A Nanobody Against a Rhococcus NTF2 Family Protein, One Mutation at a Time

The target is a nuclear transport factor 2 family protein from Rhodococcus, and the chain shown may be one domain of it: MTNVMSNLTTTEEQIQWLTDRAQIHDLVLQYARTADTKDYQGYANLFTDDGRILWPHGQIDKKDIARSIAVILGPFERTHHLFANIGIEIEGDVARSNHYLQAVHVESAENSGDHADIGGWYNNHYRRTPDGWKIVSVELNFIWSGGSEFNPGNPAQ

The binder is a nanobody, a single antibody domain that makes most of its contacts through three loops, CDR1, CDR2 and CDR3. Its starting sequence was: DVQLVESGGGLVQPGGSLRLSCAASGDIRMVLIMGWYRQAPGKQRELVATIGVLGAKYYADSVKGRFTISRDNAKNTVYLQMNSLRPEDTAVYYCNAEAVRRSEPAGDYWGQGTLVTVSS

A model of the two together, with the target as the first chain:
Amino acid sequence: MTNVMSNLTTTEEQIQWLTDRAQIHDLVLQYARTADTKDYQGYANLFTDDGRILWPHGQIDKKDIARSIAVILGPFERTHHLFANIGIEIEGDVARSNHYLQAVHVESAENSGDHADIGGWYNNHYRRTPDGWKIVSVELNFIWSGGSEFNPGNPAQ
Amino acid sequence: DVQLVESGGGLVQPGGSLRLSCAASGDIRMVLIMGWYRQAPGKQRELVATIGVLGAKYYADSVKGRFTISRDNAKNTVYLQMNSLRPEDTAVYYCNAEAVRRSEPAGDYWGQGTLVTVSS
């Protein structure tokens, strides 16, 4: 099977596809940046109003995304989300992506050799909105975890 | 709504072991963090241990090395394995969870407590 772009017949369609792909790729990057810079409201703003995060045994709806990510990631002084192997499929005003994740969680910068790590991949869905492309859902599929077991700060007060 | 049900308390001799369990049920989209607090007679409630959904753990200094917290995300259940128990561990142990709900704001929930008595 050859390039998906080979199904497009006009230059205008090809340019639209490239532009859409670039915007969706930027959402994947902003997802990592907002998380790693502790901009949890910016993280939540990447999602549509009906957006959600899917976990193997739960989900987080848009209204709770910023708070929930703050609770989950906040105990770590630093995090480092790396995405690769990014595939994007676009059909009209909807799209989906698959990409690999390696995420490093560092409790204290003074002891950065002690970190806990997750590897997996995302299956995401996107929608074109009046404000541009937005994330409709993320689904994280865990493959592995490892690294240090440690006592991060007091996450519950 | 959300209910937390503790079990596993009881009477045990010094040096003994107990395992506490707490299951969260009800209108739950996700449990973000679970933990254990305790309150001895005449004292303030104190944090014992917490565990986040990513597995990050916290222990009070007084229980490090003796207590182990764990959770089962599929069952929304937290466990506290208490070993080498001492009389000063005698308290009512309370389960705590922060949970995301379907239609209401996320919130902080408490169980009714389970009594642990360590006495010869």
């Amino acid at each position: 099977m050859t390039n998906v772009m080979s199904n497009l017949t006009t230059t205008e369609e090809q340019i639209q596809w490239l532009t859409d792909r670039a915007q969706i790729h930027d959402l994947v990057l902003q997802y990592a940046r907002t998380a790693d810079t502790k901009d949890y409201q910016g993280y939540a703003n990447l999602f549509t109003d009906d957006g959600r995060i899917l976990w193997p045994h739960g989900q987080i709806d848009k209204k709770d995304i910023a708070r929930s990510i703050a609770v989950i990631l906040g105990p770590f002084e630093r995090t480092h989300h790396l995405f690769a192997n990014i595939g994007i499929e676009i059909e009209g005003d909807v799209a989906r992506s698959n990409h690999y994740l390696q995420a490093v969680h560092v409790e204290s910068a003074e002891n950065s050799g002690d970190h806990a790590d997750i590897g997996g991949w995302y299956n995401n869905h996107y929608r074109r909105t009046p404000d541009g492309w937005k994330i409709v859902s993320v689904e994280l599929n865990f493959i592995w975890s490892g690294g240090s077991e440690f006592n991060p700060g007091n996450p519950a007060q | 709504d959300v209910q937390l049900v503790e079990s596993g308390g009881g009477l045990v001799q010094p040096g003994g072991s107990l395992r506490l369990s707490c299951a969260a049920s009800g209108d739950i989209r996700m449990v973000l963090i679970m933990g254990w607090y305790r309150q001895a007679p005449g004292k303030q409630r104190e944090l014992v241990a917490t565990i986040g959904v990513l597995g990050a753990k916290y222990y009070a200094d007084s229980v490090k090395g003796r207590f182990t917290i764990s959770r089962d995300n599929a069952k929304n259940t937290v466990y506290l394995q208490m070993n080498s128990l001492r009389p000063e561990d005698t308290a009512v142990y309370y389960c705590n969870a922060e949970a995301v709900r379907r239609s209401e704001p996320a919130g902080d929930y408490w169980g009714q407590g389970t009594l642990v008595t360590v006495s010869s």

Residues of both proteins are numbered sequentially along the chains shown. The structures and the changes in binding alike are predictions from a computational model that scores modelled interfaces; nothing was measured.

The modelled site on the target mixes greasy and charged surface. Helices supply Lys63, Asp64, Arg67, Ser68, Val71 and Ile72; strands supply Trp55, Gln59, Ile60 and Asp61; loops add His57, Phe76, Glu149 and their neighbors. In the starting design, CDR1 placed Arg29 against Gln59 and Asp61, and Leu32 against Ser68, Val71 and Ile72. In CDR2, Val53 and Leu54 covered Trp55 and Ile72, while Lys57 paired with Glu149. CDR3 ran along the helix that carries Lys63, Asp64, Arg67 and Val71. Each candidate below is compared with the parent, meaning the best design up to that point.

The first candidate carried two mutations, Met30Leu in CDR1 and Glu104Gly in CDR3. Met30 lay against the target's Trp55 and Ile60, and Glu104 made a hydrogen bond to Lys63 through its backbone. Together the mutations were computed to be favorable, and both were carried forward. Leu30 covered the same two residues and Gly104 kept the backbone bond, although binder Arg101 lost its own backbone hydrogen bond to Lys63. The contacts do not explain the gain, and it cannot be assigned to either mutation alone.

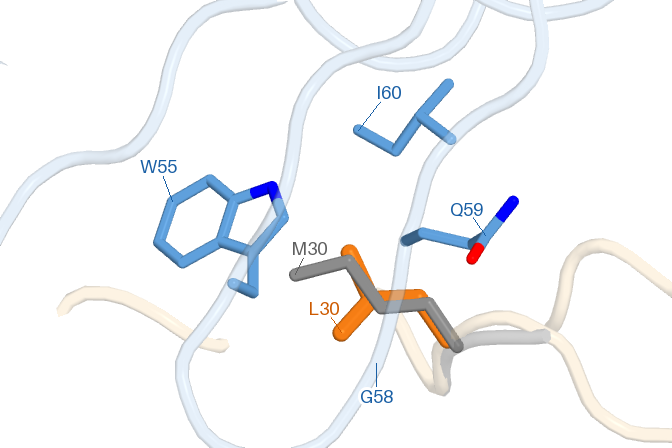
Close-up of Met30Leu near target residues Trp55, Gly58, Gln59 and Ile60, with the old side chain in gray, the new one in orange and the target's residues in blue. Here and below, any dashes link polar atoms that lie close in one sampled model; the description keeps to bonds found in a majority of the models.

Next came Glu98Asp in CDR3. Glu98 formed a salt bridge with the target's Arg67 and also rested on Val71. The mutation was computed to be favorable, so Asp98 joined the parent. It kept the negative charge and the salt bridge but not the contact with Val71. Perhaps the shorter acid suited the space beside Arg67 better.

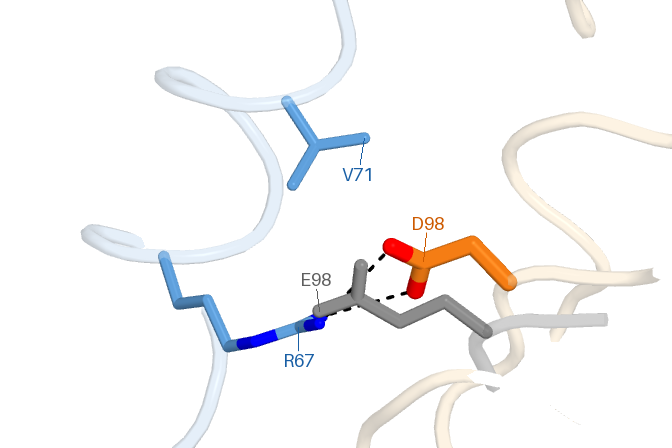
Close-up of Glu98Asp beside target residues Arg67 and Val71.

Another candidate paired Arg29Asn in CDR1 with Ala106Trp in CDR3. Arg29 shared a backbone-to-backbone hydrogen bond with Gln59 and a salt bridge with Asp61, while the small Ala106 sat against Arg67. This pair was computed to be unfavorable, and the parent was kept. Asn29 held the backbone bond but had only a hydrogen bond to Asp61, and Trp106 spread over Arg67, Ser68 and Val71. Loss of the positive charge facing Asp61 may have contributed, but the two effects cannot be separated.

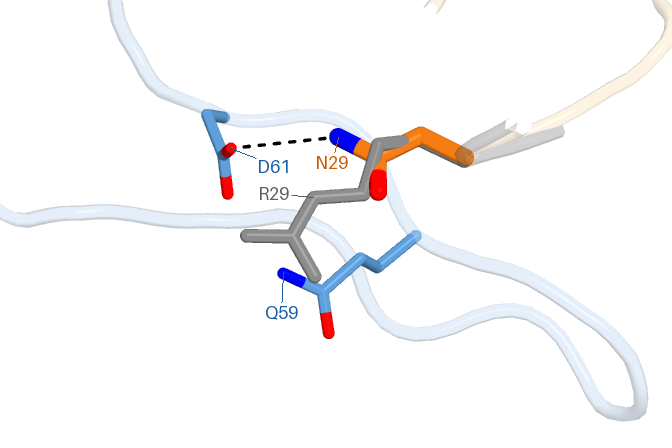
Close-up of Arg29Asn near target residues Gln59 and Asp61.

Val100Arg and Arg101Tyr, neighbors in CDR3, were then tried together. Val100 rested on Asp64, and Arg101 made only marginal contact with Lys63 and Asp64. The combination was computed to be strongly unfavorable and was dropped. The model found no placement it could trust, so there are no contacts from which to argue a cause, or to say which mutation mattered more.

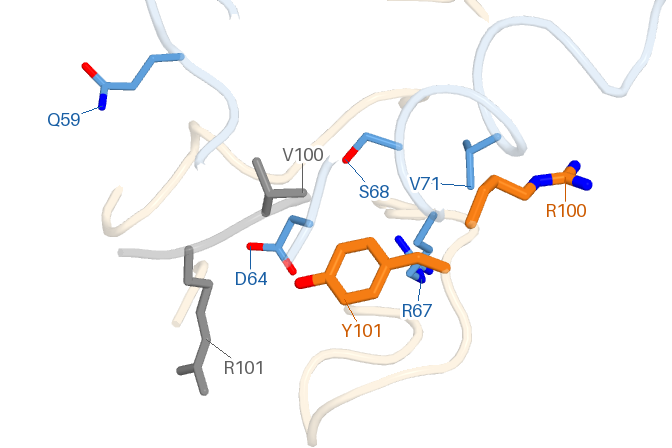
Close-up of Val100Arg and Arg101Tyr, with the variant laid onto the parent's pose, near target residues Gln59, Asp64, Arg67, Ser68 and Val71.

Tyr58Phe, in CDR2, removed a single hydroxyl group. Tyr58 had touched the target only at Asn151. The mutation was computed to be favorable, and Phe58 became part of the parent. The new ring lay among Pro75, Phe76, Glu107, Phe150 and Pro152. Nearby, binder Tyr59 gained a backbone-to-backbone hydrogen bond with Phe150, and Asp98 now touched Val71 as well as pairing with Arg67. A likely reason is that a ring without a polar hydroxyl is more at home in this largely greasy pocket.

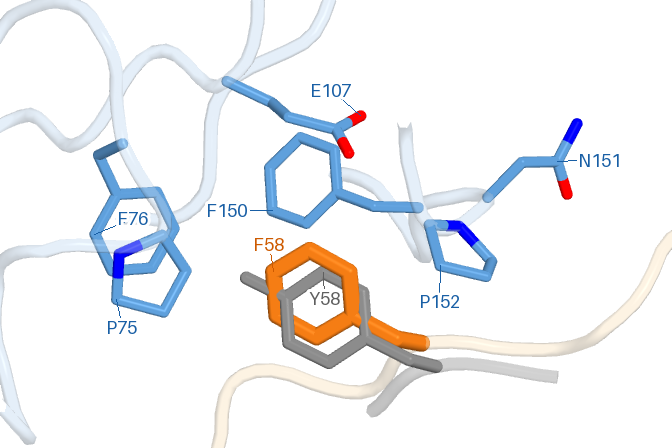
Close-up of Tyr58Phe near target residues Pro75, Phe76, Glu107, Phe150, Asn151 and Pro152.

The following candidate introduced two tryptophans, Leu30Trp in CDR1 and Arg101Trp in CDR3. Leu30 covered Trp55 and Ile60, whereas Arg101 was only loosely in touch with Lys63 and Asp64. The double change was computed to be strongly unfavorable, leaving the parent in place. Again the model gave no dependable pose. Two such bulky side chains may simply have been hard to accommodate, but neither can be singled out.

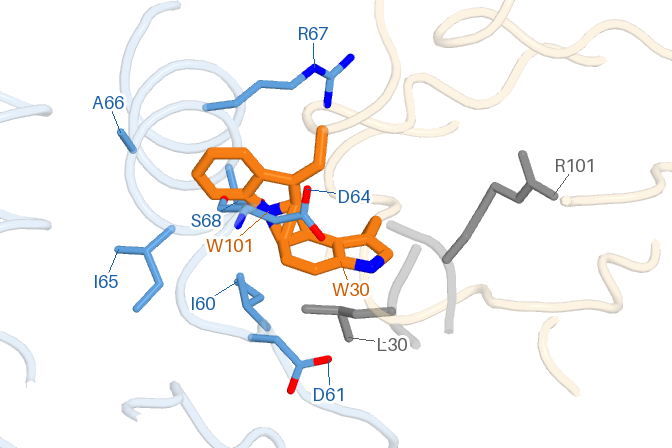
Close-up of Leu30Trp and Arg101Trp, with the variant laid onto the parent's pose, near target residues Ile60, Asp61, Asp64, Ile65, Ala66, Arg67 and Ser68.

Asp98Ser returned to CDR3, at the residue that paired with Arg67 and touched Val71. It was computed to be unfavorable and was not adopted. Ser98 grazed Val71 and no longer paired with Arg67. Serine is small and uncharged, so the missing salt bridge is the probable cause.

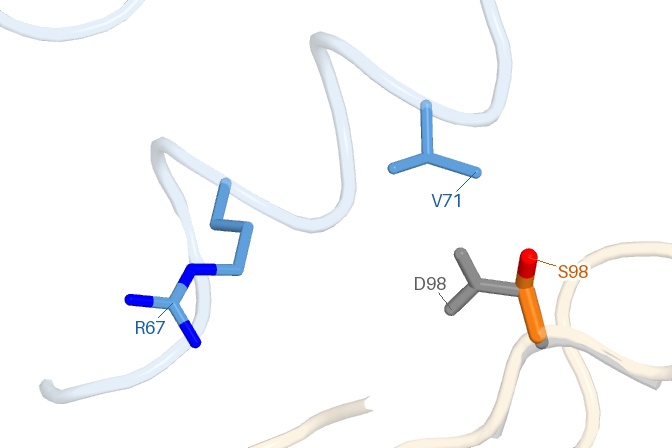
Close-up of Asp98Ser beside target residues Arg67 and Val71.

Asp98Glu restored the starting design's residue at this position, now in the improved background. The Asp98 it replaced held both the salt bridge with Arg67 and the contact with Val71. The reversal was computed to be unfavorable, and the parent kept its aspartate. Glu98 still touched Val71 but lost the salt bridge, and Phe58 lost its contact with Pro152. Charge was unchanged, so the extra length of glutamate is the likelier problem, in keeping with the earlier result for Glu98Asp.

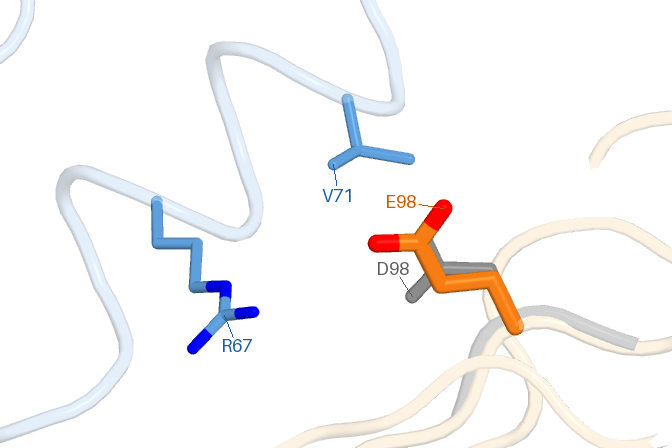
Close-up of Asp98Glu beside target residues Arg67 and Val71.

Leu32Asn in CDR1 and Leu54Thr in CDR2 were tested as a pair. Leu32 lay against Ser68, Val71 and Ile72, and Leu54 against Trp55 and Ile72. The outcome was computed to be strongly unfavorable, so both leucines stayed. No reliable pose emerged. Putting polar side chains where two greasy ones had met a greasy surface plausibly weakened the predicted interface, though the shares of the two mutations are unknown.

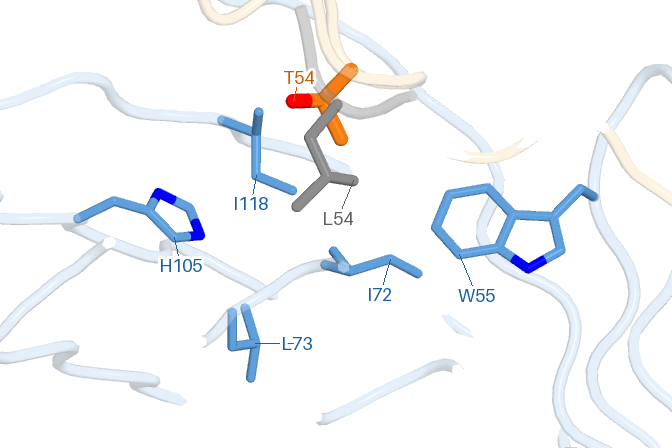
Close-up of Leu54Thr, with the variant laid onto the parent's pose, near target residues Trp55, Ile72, Leu73, His105 and Ile118.

Val100Gln changed a CDR3 residue that rested on Asp64. Alone, it was computed to be strongly unfavorable, and Val100 was retained. Gln100 stayed against Asp64 and even gained a hydrogen bond to Ser68, while Asp98 lost its contact with Val71. A new hydrogen bond did not rescue the design. The cost of burying a polar side chain may have outweighed it, but the contacts do not account for so large a drop.

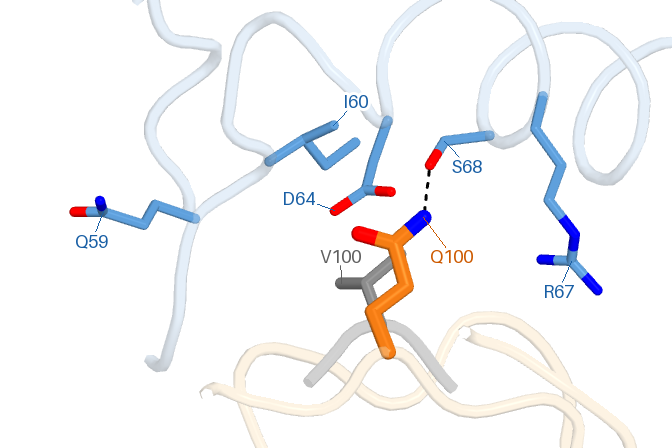
Close-up of Val100Gln near target residues Gln59, Ile60, Asp64, Arg67 and Ser68.

Leu32Trp tested size at the CDR1 position that covered Ser68, Val71 and Ile72. It was computed to be strongly unfavorable, and the parent did not change. The model could not place this variant with confidence. Since tryptophan is itself largely greasy, its bulk is the more likely difficulty.

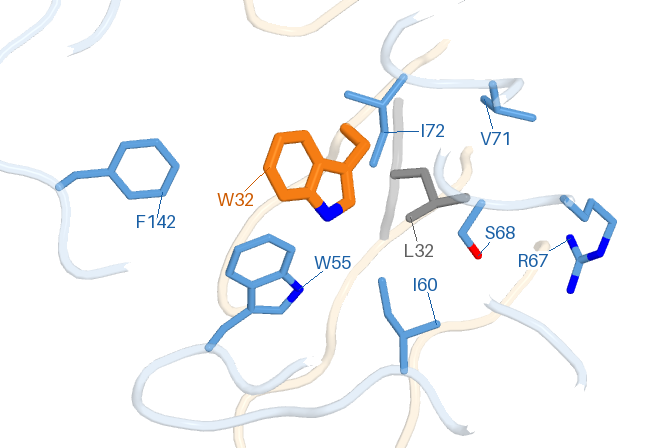
Close-up of Leu32Trp near target residues Trp55, Ile60, Arg67, Ser68, Val71, Ile72 and Phe142.

Gly104Ile, in CDR3, altered the residue whose backbone was hydrogen-bonded to Lys63. The mutation was computed to be unfavorable and was set aside. Ile104 lost that bond and had only a faint contact with Lys63. The added side chain may have disturbed the loop, but Glu104 had kept the same bond in the starting design, so size alone is not a full explanation.

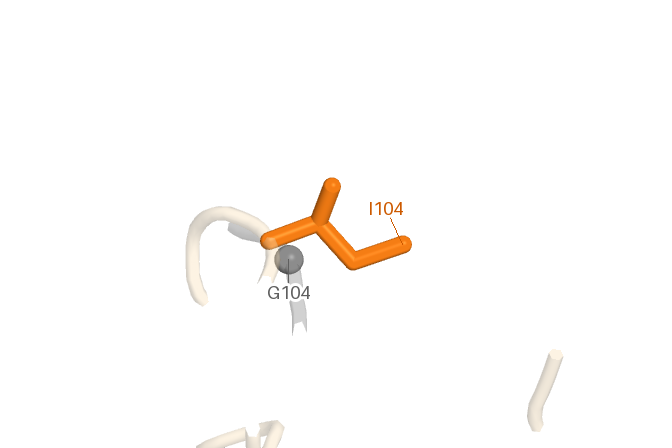
Close-up of Gly104Ile, with no target residue close enough to be drawn.

Ala106Glu placed an acid in CDR3 where the small Ala106 had rested on Arg67. It was computed to be strongly unfavorable, and alanine remained. A negative charge near Arg67 might seem attractive, yet Glu106 made no lasting contact with the target. The contacts show what was lost but not why.

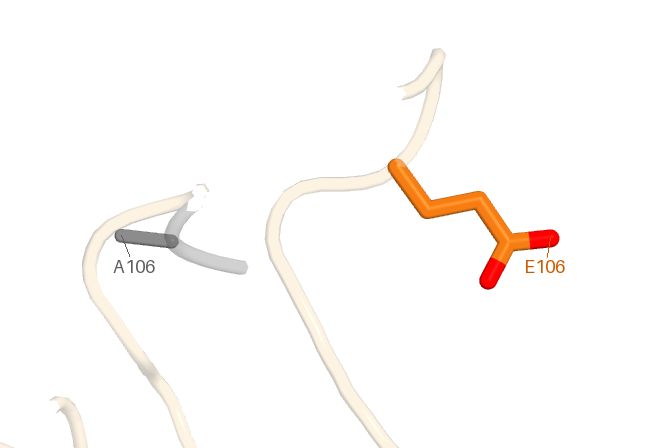
Close-up of Ala106Glu, with the old binder laid onto the new pose and no target residue close enough to be drawn.

Phe58Met in CDR2 was combined with Asp98Val in CDR3. Phe58 filled the pocket formed by Pro75, Phe76, Glu107, Phe150 and Pro152; Asp98 paired with Arg67 and touched Val71. Together they were computed to be strongly unfavorable, and neither was kept. Met58 reached only Pro75 and Phe76, and Val98 touched Val71 without any charge to offer Arg67. Both losses probably counted, in unknown proportion.

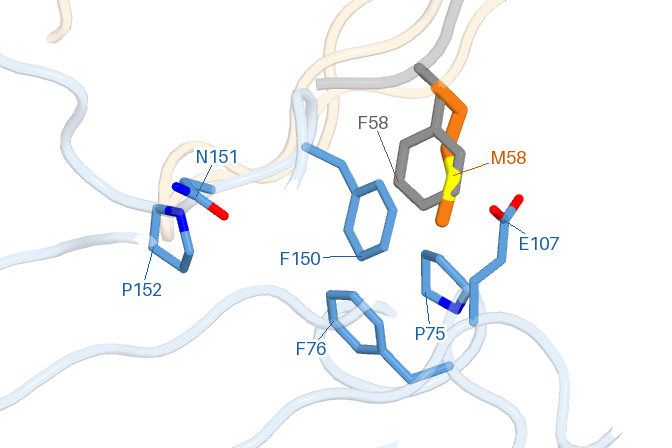
Close-up of Phe58Met near target residues Pro75, Phe76, Glu107, Phe150, Asn151 and Pro152.

Gly107Gln affected a CDR3 residue at the edge of the site, where Gly107 came only lightly near Arg67. The mutation was computed to be unfavorable, and glycine stayed. Gln107 had the same slight contact, so the contacts offer no explanation.

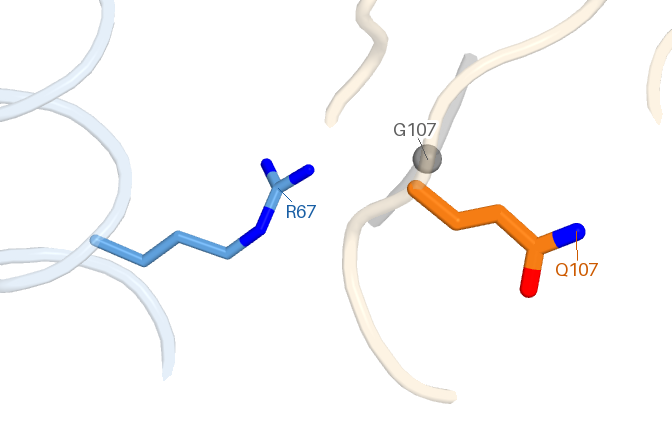
Close-up of Gly107Gln beside target residue Arg67.

Ala106Lys revisited the position resting on Arg67, this time with a positive charge. It was computed to be strongly unfavorable, and the parent stood. Lys106 still lay against Arg67, which put two positive charges close together; their repulsion is a reasonable explanation.

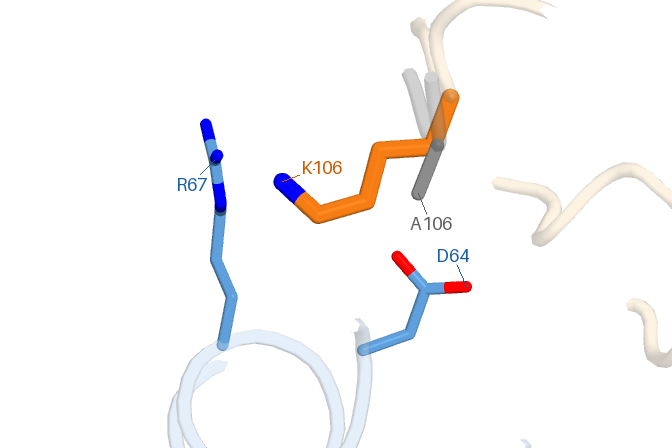
Close-up of Ala106Lys near target residues Asp64 and Arg67.

The best design overall was therefore the parent that emerged from Tyr58Phe. It differed from the start by Met30Leu, Tyr58Phe, Glu98Asp and Glu104Gly, and was computed to be strongly favorable relative to it. Its sequence was: DVQLVESGGGLVQPGGSLRLSCAASGDIRLVLIMGWYRQAPGKQRELVATIGVLGAKFYADSVKGRFTISRDNAKNTVYLQMNSLRPEDTAVYYCNADAVRRSGPAGDYWGQGTLVTVSS

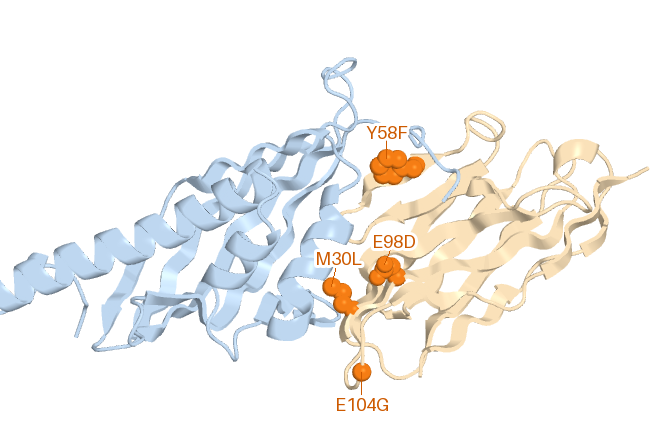
The whole final complex, with the target in pale blue, the binder in pale orange and the side chains that differ from the start as orange spheres.

For this target, the predictions favor a binder that matches greasy surface with well-sized greasy side chains and places charge sparingly. At position 58, phenylalanine suits the pocket around Phe76, Phe150 and Pro152 better than tyrosine; methionine reached less of it, but was tested only alongside Asp98Val. At position 98, a short acid facing Arg67 is preferred, since glutamate and serine each did worse alone. Leucine at 32 is favored over bulky tryptophan, and probably over asparagine, which was tried only with Leu54Thr. Leucine at 30 and 54 fits the greasy patch around Trp55, though no mutation there was tested alone. Valine at 100 is preferred to glutamine. Near Arg67, position 106 calls for a small, neutral residue: either charge was strongly unfavorable, and tryptophan failed in company with Arg29Asn. Glycine is favored over isoleucine at 104 and over glutamine at 107, while its advantage over glutamate at 104 remains unproven. Arg29 is worth keeping for its pairing with Asp61, with the caution that its replacement was never isolated. What to avoid, then, is excess bulk against the helix, polar groups in greasy contacts, and a new charge at position 106.